How does a binder grip a patch that offers so little to hold? This site on a DUF4920 domain-containing protein from Verrucomicrobiota is a short helix running into a loop, with a second loop nearby. It presents a leucine, a couple of positive charges and several small residues that leave backbone exposed.

The target sequence: MRITLLLPLCLFLVTGCHHAPRNVLGKPPRGPQYSILSIKAGTTPPQVCLRGVMIEKCPVAGCWFRLRDSTGVIKVDTKAAGFVVVNVPVQQTLTVAGKVALDGDDVVIQASGIRY

The starting binder, a nanobody: QVQLVETGGGLVQPGGSLRLSCTASGFTVSTRNMTWYRQAPGKQRELVAVITPGGSSTNYTDSVRGRFTISRDNTKNMVYLQMNSLKPEDTAVYYCNVPGNKSWGQGTQVTVSS

Modelled complex:
């Protein structure tokens, strides 16, 4: 049984080959997309997808970014999902899935994942 | 029963102005986000403006930002849309609404044409 000796190296336990798709961080976004304006208006479900351009991100840790679509700009917080966007360039178009939340008076997205 | 009545539409030349009014009944606007939508012929209804309950925060779609202003008068249970620098692409039926309400008013027609 070759597994036992290759387990450390296994690598391949298929585990070594199993990582997030190159263009996905966190959980892959799925579901209908909503505009930033509709999310801010409170007209959407609490869990949403949205698509836009990253126009700004935290320069240090990459645990938040700002996303723009044709209806506005929203802050996306990635901290609870356990990923950062350090390697995602500003001006990248991406899809975000997450929970609509409040940060003070601001409507924000607590991301569960992104695709870019 | 929620009712929303939109008025103030009309025919106007490009560059002109109109002020739309929304009279709400069956609920109190002062505690709710209030919205304006529009629907152009052959297109889906789109959200164009939002105002928060206190009136301190407003948001707009890019195509109207800087030209349209949403406001509210909580003592009259009314919401307004001031539309300046009107363009032919603003031609649509305009509707106000409140989140969660599925019963649309009749809307008010705005036509921008030379």
């Amino acid at each position: 049984m070759r597994i036992t000796l290759l387990l450390p190296l296994c690598l391949f336990l298929v585990t070594g080959c199993h990582h997030a798709p190159r263009n996905v961080l966190g959980k892959p976004p799925r579901g209908p997309q909503y505009s930033i304006l509709s999310i801010k208006a409170g007209t959407t479900p609490p869990q949403v997808c949205l698509r836009g351009v990253m126009i700004e991100k935290c320069p240090v840790a990459g645990c938040w970014f700002r996303l723009r679509d044709s209806t506005g700009v929203i802050k996306v917080d990635t901290k609870a999902a356990g990923f950062v966007v350090v390697n995602v360039p500003v001006q990248q178009t991406l899809t975000v899935a997450g929970k609509v939340a409040l940060d003070g008076d601001d409507v924000v997205i607590q991301a569960s994942g992104i695709r870019y | 029963q929620v009712q929303l009545v939109e008025t103030g539409g009309g025919l106007v030349q490009p560059g002109g102005s109109l002020r739309l009014s929304c009279t709400a009944s069956g609920f109190t606007v002062s505690t709710r986000n209030m919205t304006w939508y529009r629907q152009a012929p052959g297109k889906q209804r789109e959200l164009v403006a939002v105002i928060t309950p206190g009136g301190s925060s407003t948001n707009y779609t890019d195509s109207v930002r800087g030209r349209f202003t949403i406001s509210r008068d909580n003592t009259k249970n009314m919401v307004y849309l001031q539309m300046n620098s009107l363009k032919p692409e603003d031609t649509a039926v305009y509707y106000c609404n409140v989140p969660g309400n599925k019963s649309w008013g009749q809307g008010t027609q705005v036509t921008v044409s030379s």

Numbering runs sequentially along each chain, not by an antibody scheme. All structures and outcomes are computed rather than measured, with each effect coming from a comparison of predicted interfaces. Each variant mutates the baseline, the best binder so far.

At the start, the binder's framework anchors at two spots. Its Leu47 rests on the target's Leu37 and Ser38, while its Thr61 and Asp62 hydrogen-bond to the target's Ser70 backbone. Asp62 also forms a salt bridge with the target's Arg68.

Problem: In the binder's CDR1, Asn33 hydrogen-bonds to the target's Ala41 backbone, and Thr35 grazes that alanine. What consequence do N33D and T35V have for predicted binding?

Solution: It becomes much weaker, and no reliable pose emerges. Aspartate lacks asparagine's hydrogen-bond donor, which may matter against backbone, though the valine could share the blame.

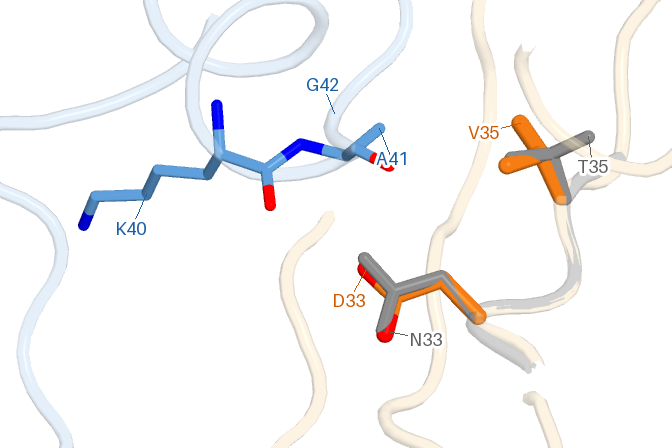
N33D and T35V overlaid on the baseline pose near Lys40, Ala41 and Gly42, with old side chains gray, new ones orange and target residues blue. These views use one predicted model apiece and draw its polar contacts as dashes; the text goes by what most predictions agree on, which may be fewer bonds.

Problem: The binder's Val50, in CDR2, sits against the target's Leu37 and Ala41. If V50Y were made with N33Q, at the residue bonded to Ala41, would predicted binding suffer?

Solution: Yes, badly, and the binder has no convincing placement. Both replacements are larger and may crowd the helix.

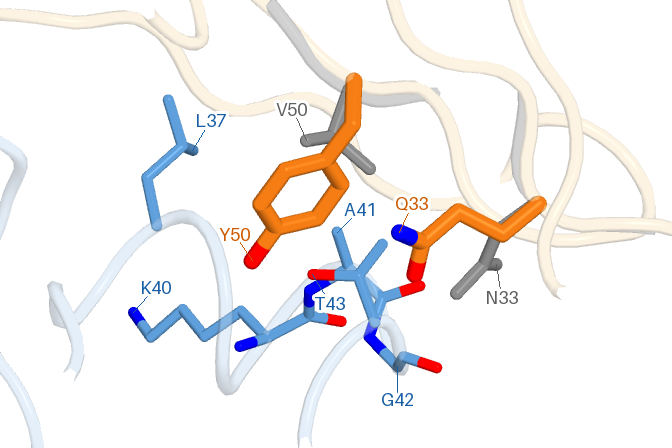
N33Q and V50Y overlaid on the baseline pose beside the target's Leu37, Ala41 and Gly42.

Problem: The binder's Thr52 and Ser56, both in CDR2, make no lasting contact with the target. Explain what T52A and S56G do to predicted binding.

Solution: They enhance it, and both enter the baseline. Neither new residue holds a contact, so the interface offers no direct explanation. Smaller residues may let the loop settle differently.

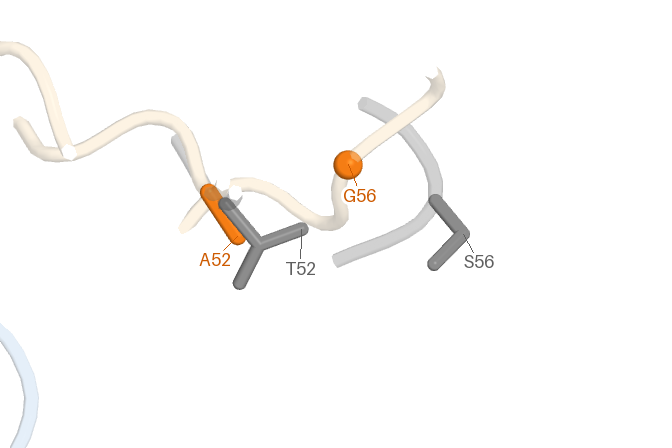
T52A and S56G, with no target residue near enough to draw.

Problem: Pro99, in the binder's CDR3, lies against the target's Gly42 and Thr43, while Val50 covers Leu37 and Ala41. Good or bad for predicted binding: V50P with P99A?

Solution: Very bad, with no dependable pose. Proline may disturb the strand carrying position 50, and alanine gives up the ring that meets the target's loop.

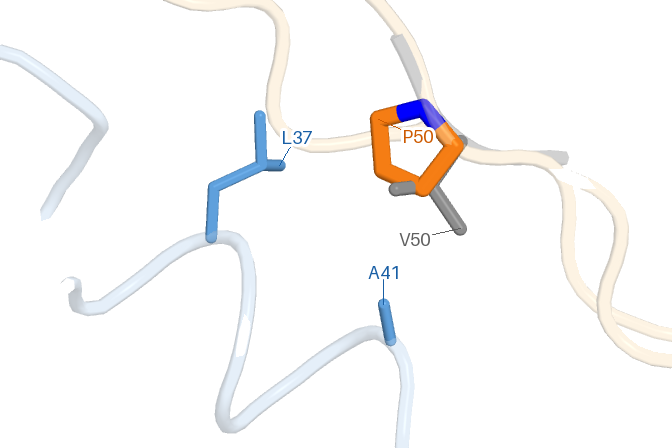
V50P overlaid on the baseline pose next to the target's Leu37 and Ala41.

Problem: The binder's Asn33 now both bonds to and presses on the target's Ala41, and Pro99 meets Gly42 and Thr43. Does N33P with P99V help or hurt predicted binding?

Solution: It hurts severely, leaving the pose uncertain. Proline cannot supply asparagine's hydrogen bond, and valine may fit the loop poorly.

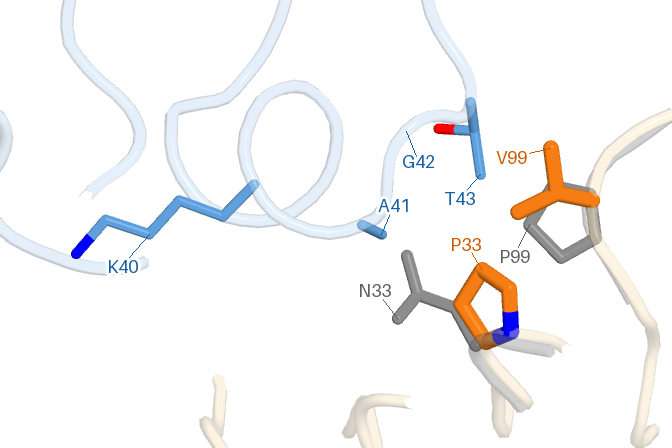
N33P and P99V overlaid on the baseline pose along the target's Lys40 to Thr43.

Problem: The binder's Asn59, in CDR2, only brushes the target's Leu37 and Lys40. What consequence does N59H have for predicted binding?

Solution: It becomes stronger, and His59 is carried forward. The histidine lies against the target's Lys40, probably because a flat ring covers lysine's long hydrocarbon stem better than a small amide does.

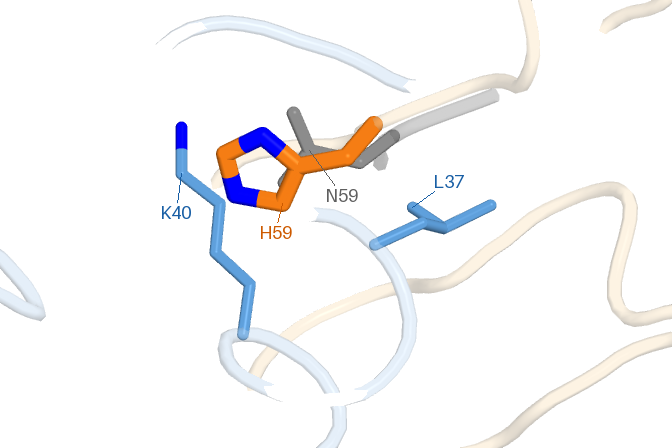
N59H beside the target's Leu37 and Lys40.

Problem: The binder's Thr35 skims the target's Ala41, and Val50 contacts Leu37 and Ala41. If T35N and V50Q were made, would predicted binding suffer?

Solution: Yes, it would, and the binder shifts pose. Both new amides hydrogen-bond to the target's Gly42 backbone, and Gln50 also reaches that of Thr44. These bonds apparently do not make up for the lost nonpolar contact with the helix.

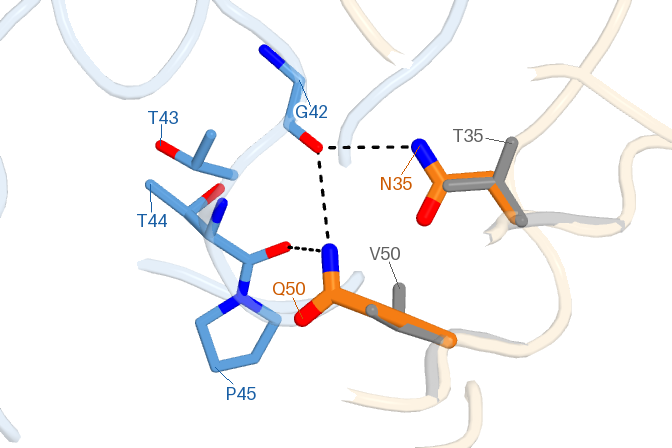
T35N and V50Q near the target's Gly42, Thr43 and Thr44, with the baseline laid onto the variant's pose.

Problem: The binder's Asn33 holds the target's Ala41, which Thr35 just reaches. Explain what N33D and T35S do to predicted binding.

Solution: They impair it greatly. In an altered pose, Asp33 hydrogen-bonds to the target's Ser35 and Ser38, while the binder's own Ser35 finds no regular partner. The aspartate may simply suit hydroxyl donors better than the original backbone site.

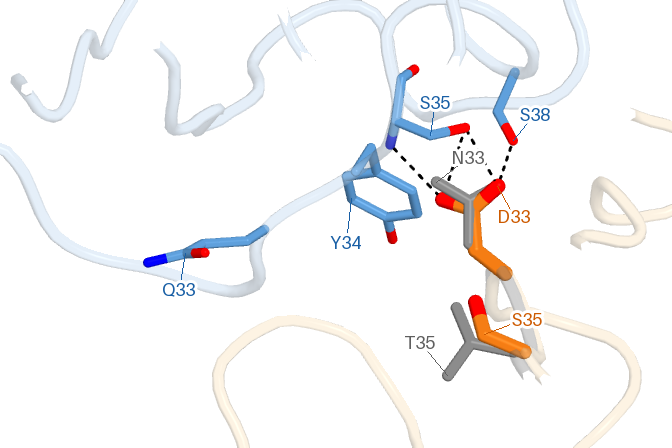
N33D and T35S near the target's Ser35 and Ser38, with the baseline laid onto the variant's pose.

Problem: The binder's Asn33 bonds to the target's Ala41, and in this baseline Pro99 leans on Thr43. Good or bad for predicted binding: N33L with P99L?

Solution: Very bad, and no trustworthy complex forms. Leucine resembles asparagine in size but cannot make its hydrogen bond, and replacing proline may loosen CDR3.

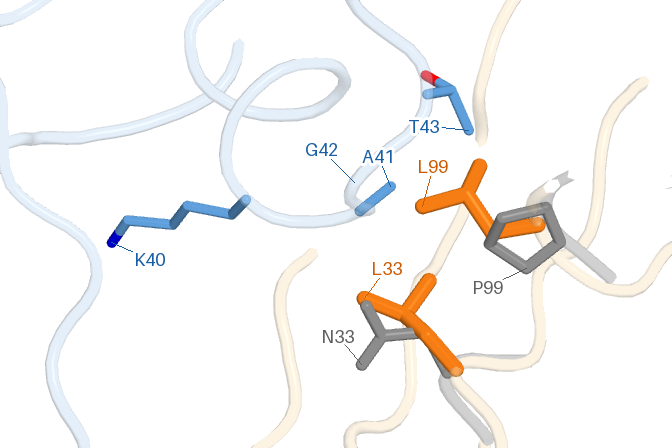
N33L and P99L overlaid on the baseline pose along the target's Lys40 to Thr43.

Problem: The binder's Val50 nestles against the target's Leu37 and Ala41. Does V50T help or hurt predicted binding?

Solution: It hurts badly, and no clear pose survives. Threonine has nearly valine's shape, with a hydroxyl in place of one methyl. This lone mutation suggests that the spot needs a nonpolar side chain.

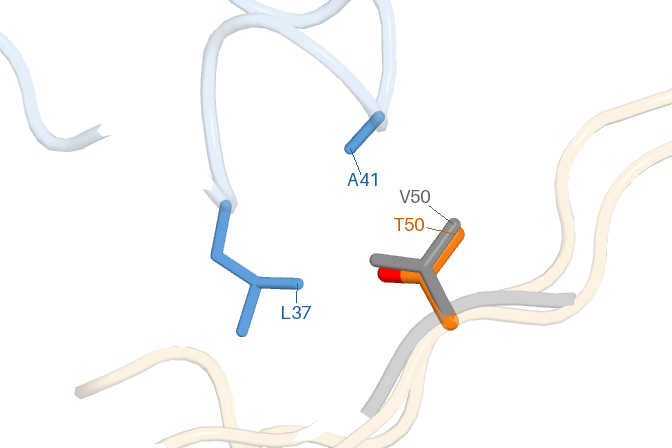
V50T overlaid on the baseline pose facing the target's Leu37 and Ala41.

Problem: The binder's Thr35 lightly touches the target's Ala41, and Pro99 rests on Thr43. What consequence do T35Y and P99D have for predicted binding?

Solution: It becomes far weaker, with the docking unresolved. Tyrosine may be too bulky, and aspartate brings a charge with no obvious partner.

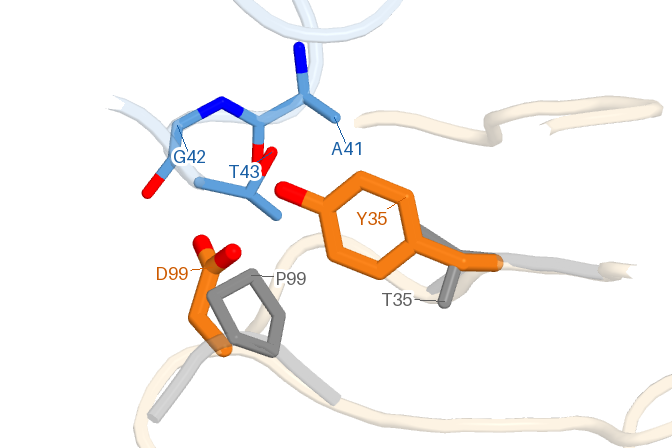
T35Y and P99D overlaid on the baseline pose by the target's Ala41, Gly42 and Thr43.

Problem: The binder's Asn33 and Val50 both contact the target's Ala41, and Val50 also meets Leu37. If N33D and V50I were made, would predicted binding suffer?

Solution: Yes, greatly, and the model cannot place the binder with confidence. N33D has already appeared in large losses, so this says little about isoleucine itself.

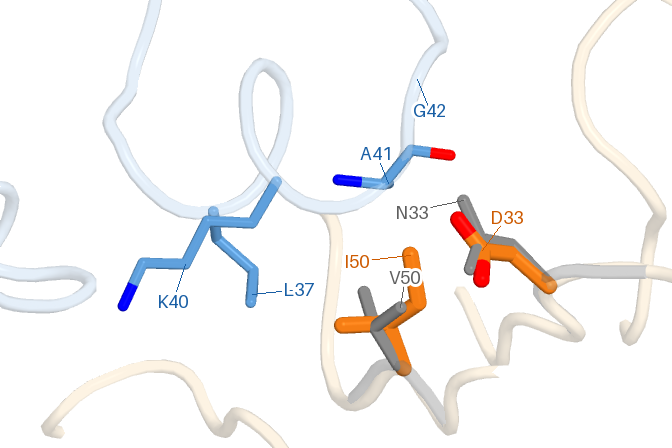
N33D and V50I overlaid on the baseline pose around the target's Leu37, Lys40 and Ala41.

Problem: The binder's Asn33 is hydrogen-bonded to the target's Ala41, with Thr35 at the edge of contact. Explain what N33Q and T35V do to predicted binding.

Solution: They impair it sharply, and no firm pose remains. Glutamine keeps the amide but may overshoot the backbone, although the valine's effect cannot be separated out.

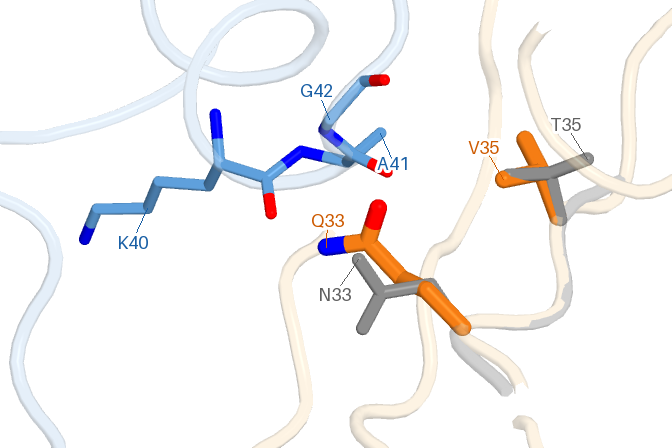
N33Q and T35V overlaid on the baseline pose near the target's Lys40, Ala41 and Gly42.

Problem: The binder's Thr35 scarcely meets the target's Ala41, and Pro53, in CDR2, has no consistent contact. Good or bad for predicted binding: T35N with P53R?

Solution: Good, and both join the baseline. Asn35 packs against Ala41, while Arg53 has no stable partner. The binder's Asn33 gains a hydrogen bond to the target's Lys40 backbone, and Pro99 regains Gly42. The fit around the helix end seems tighter, but neither mutation can be credited alone. T35N's earlier loss came in different company, with V50Q.

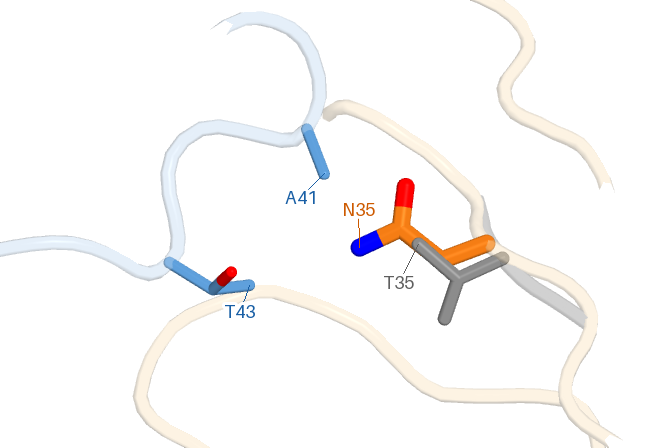
T35N beside the target's Ala41 and Thr43.

Problem: The binder's Val50 covers the target's Leu37 and Ala41, and Pro99 covers Gly42 and Thr43. Does V50I with P99V help or hurt predicted binding?

Solution: It hurts a great deal, yielding no credible pose. Both positions stay nonpolar, so shape or rigidity probably matters at one or both.

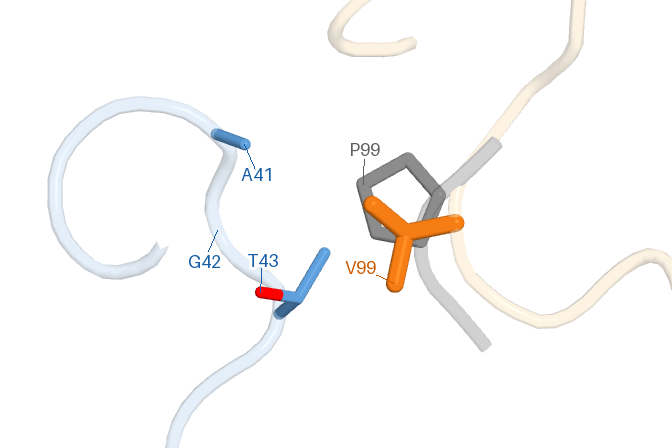
P99V overlaid on the baseline pose by the target's Ala41, Gly42 and Thr43.

Problem: The binder's Asn33 bonds to the backbone of the target's Lys40 and Ala41, while Pro99 sits on Gly42 and Thr43. What consequence do N33K and P99M have for predicted binding?

Solution: It becomes much weaker, without a well-defined pose. Long, flexible side chains probably cannot reproduce the close fit of these compact ones.

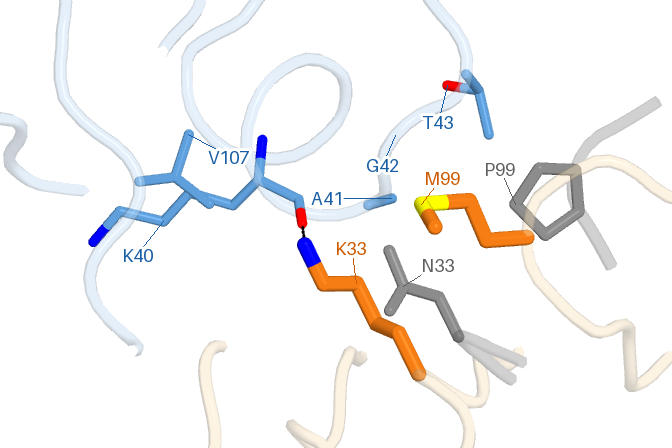
N33K and P99M overlaid on the baseline pose near the target's Lys40 to Thr43 and Val107.

The best design therefore carries T35N, T52A, P53R, S56G and N59H. It is predicted to bind far better than the start, with a confidently modelled interface.

Its sequence: QVQLVETGGGLVQPGGSLRLSCTASGFTVSTRNMNWYRQAPGKQRELVAVIARGGGSTHYTDSVRGRFTISRDNTKNMVYLQMNSLKPEDTAVYYCNVPGNKSWGQGTQVTVSS

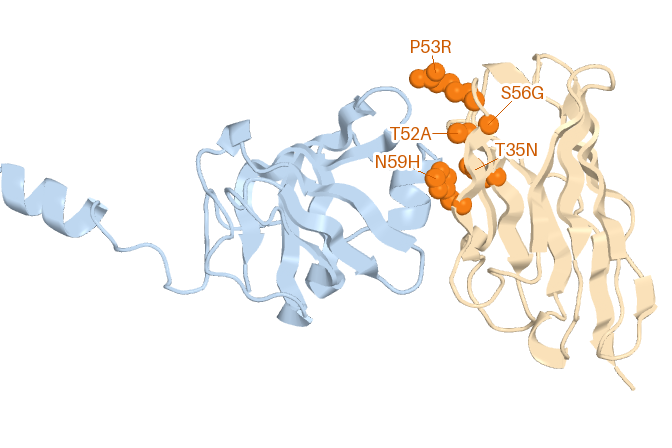
The final complex, with the target pale blue, the binder pale orange and side chains that differ from the start as orange spheres.

For this target, the predictions favor compact residues around the helix end: a small nonpolar Val50 on the target's Leu37 and Ala41, Asn33's short amide on the Lys40 and Ala41 backbone, and Pro99's ring on Gly42 and Thr43. Every variant that changes one of these three fares worse, though only Val50 is tested alone.

They also favor a histidine at binder position 59 against the target's Lys40 and, less certainly, an asparagine at 35 against Ala41. The framework contacts from Leu47, Thr61 and Asp62 persist but go untested, as does the binder's Arg65, whose positive charge sits close to the target's Arg68.

The changes to avoid, by these predictions, are polarity at binder position 50 and added bulk or charge at the three central positions. Extra hydrogen bonds are no bargain when they come with a binder displaced from its seat on the helix.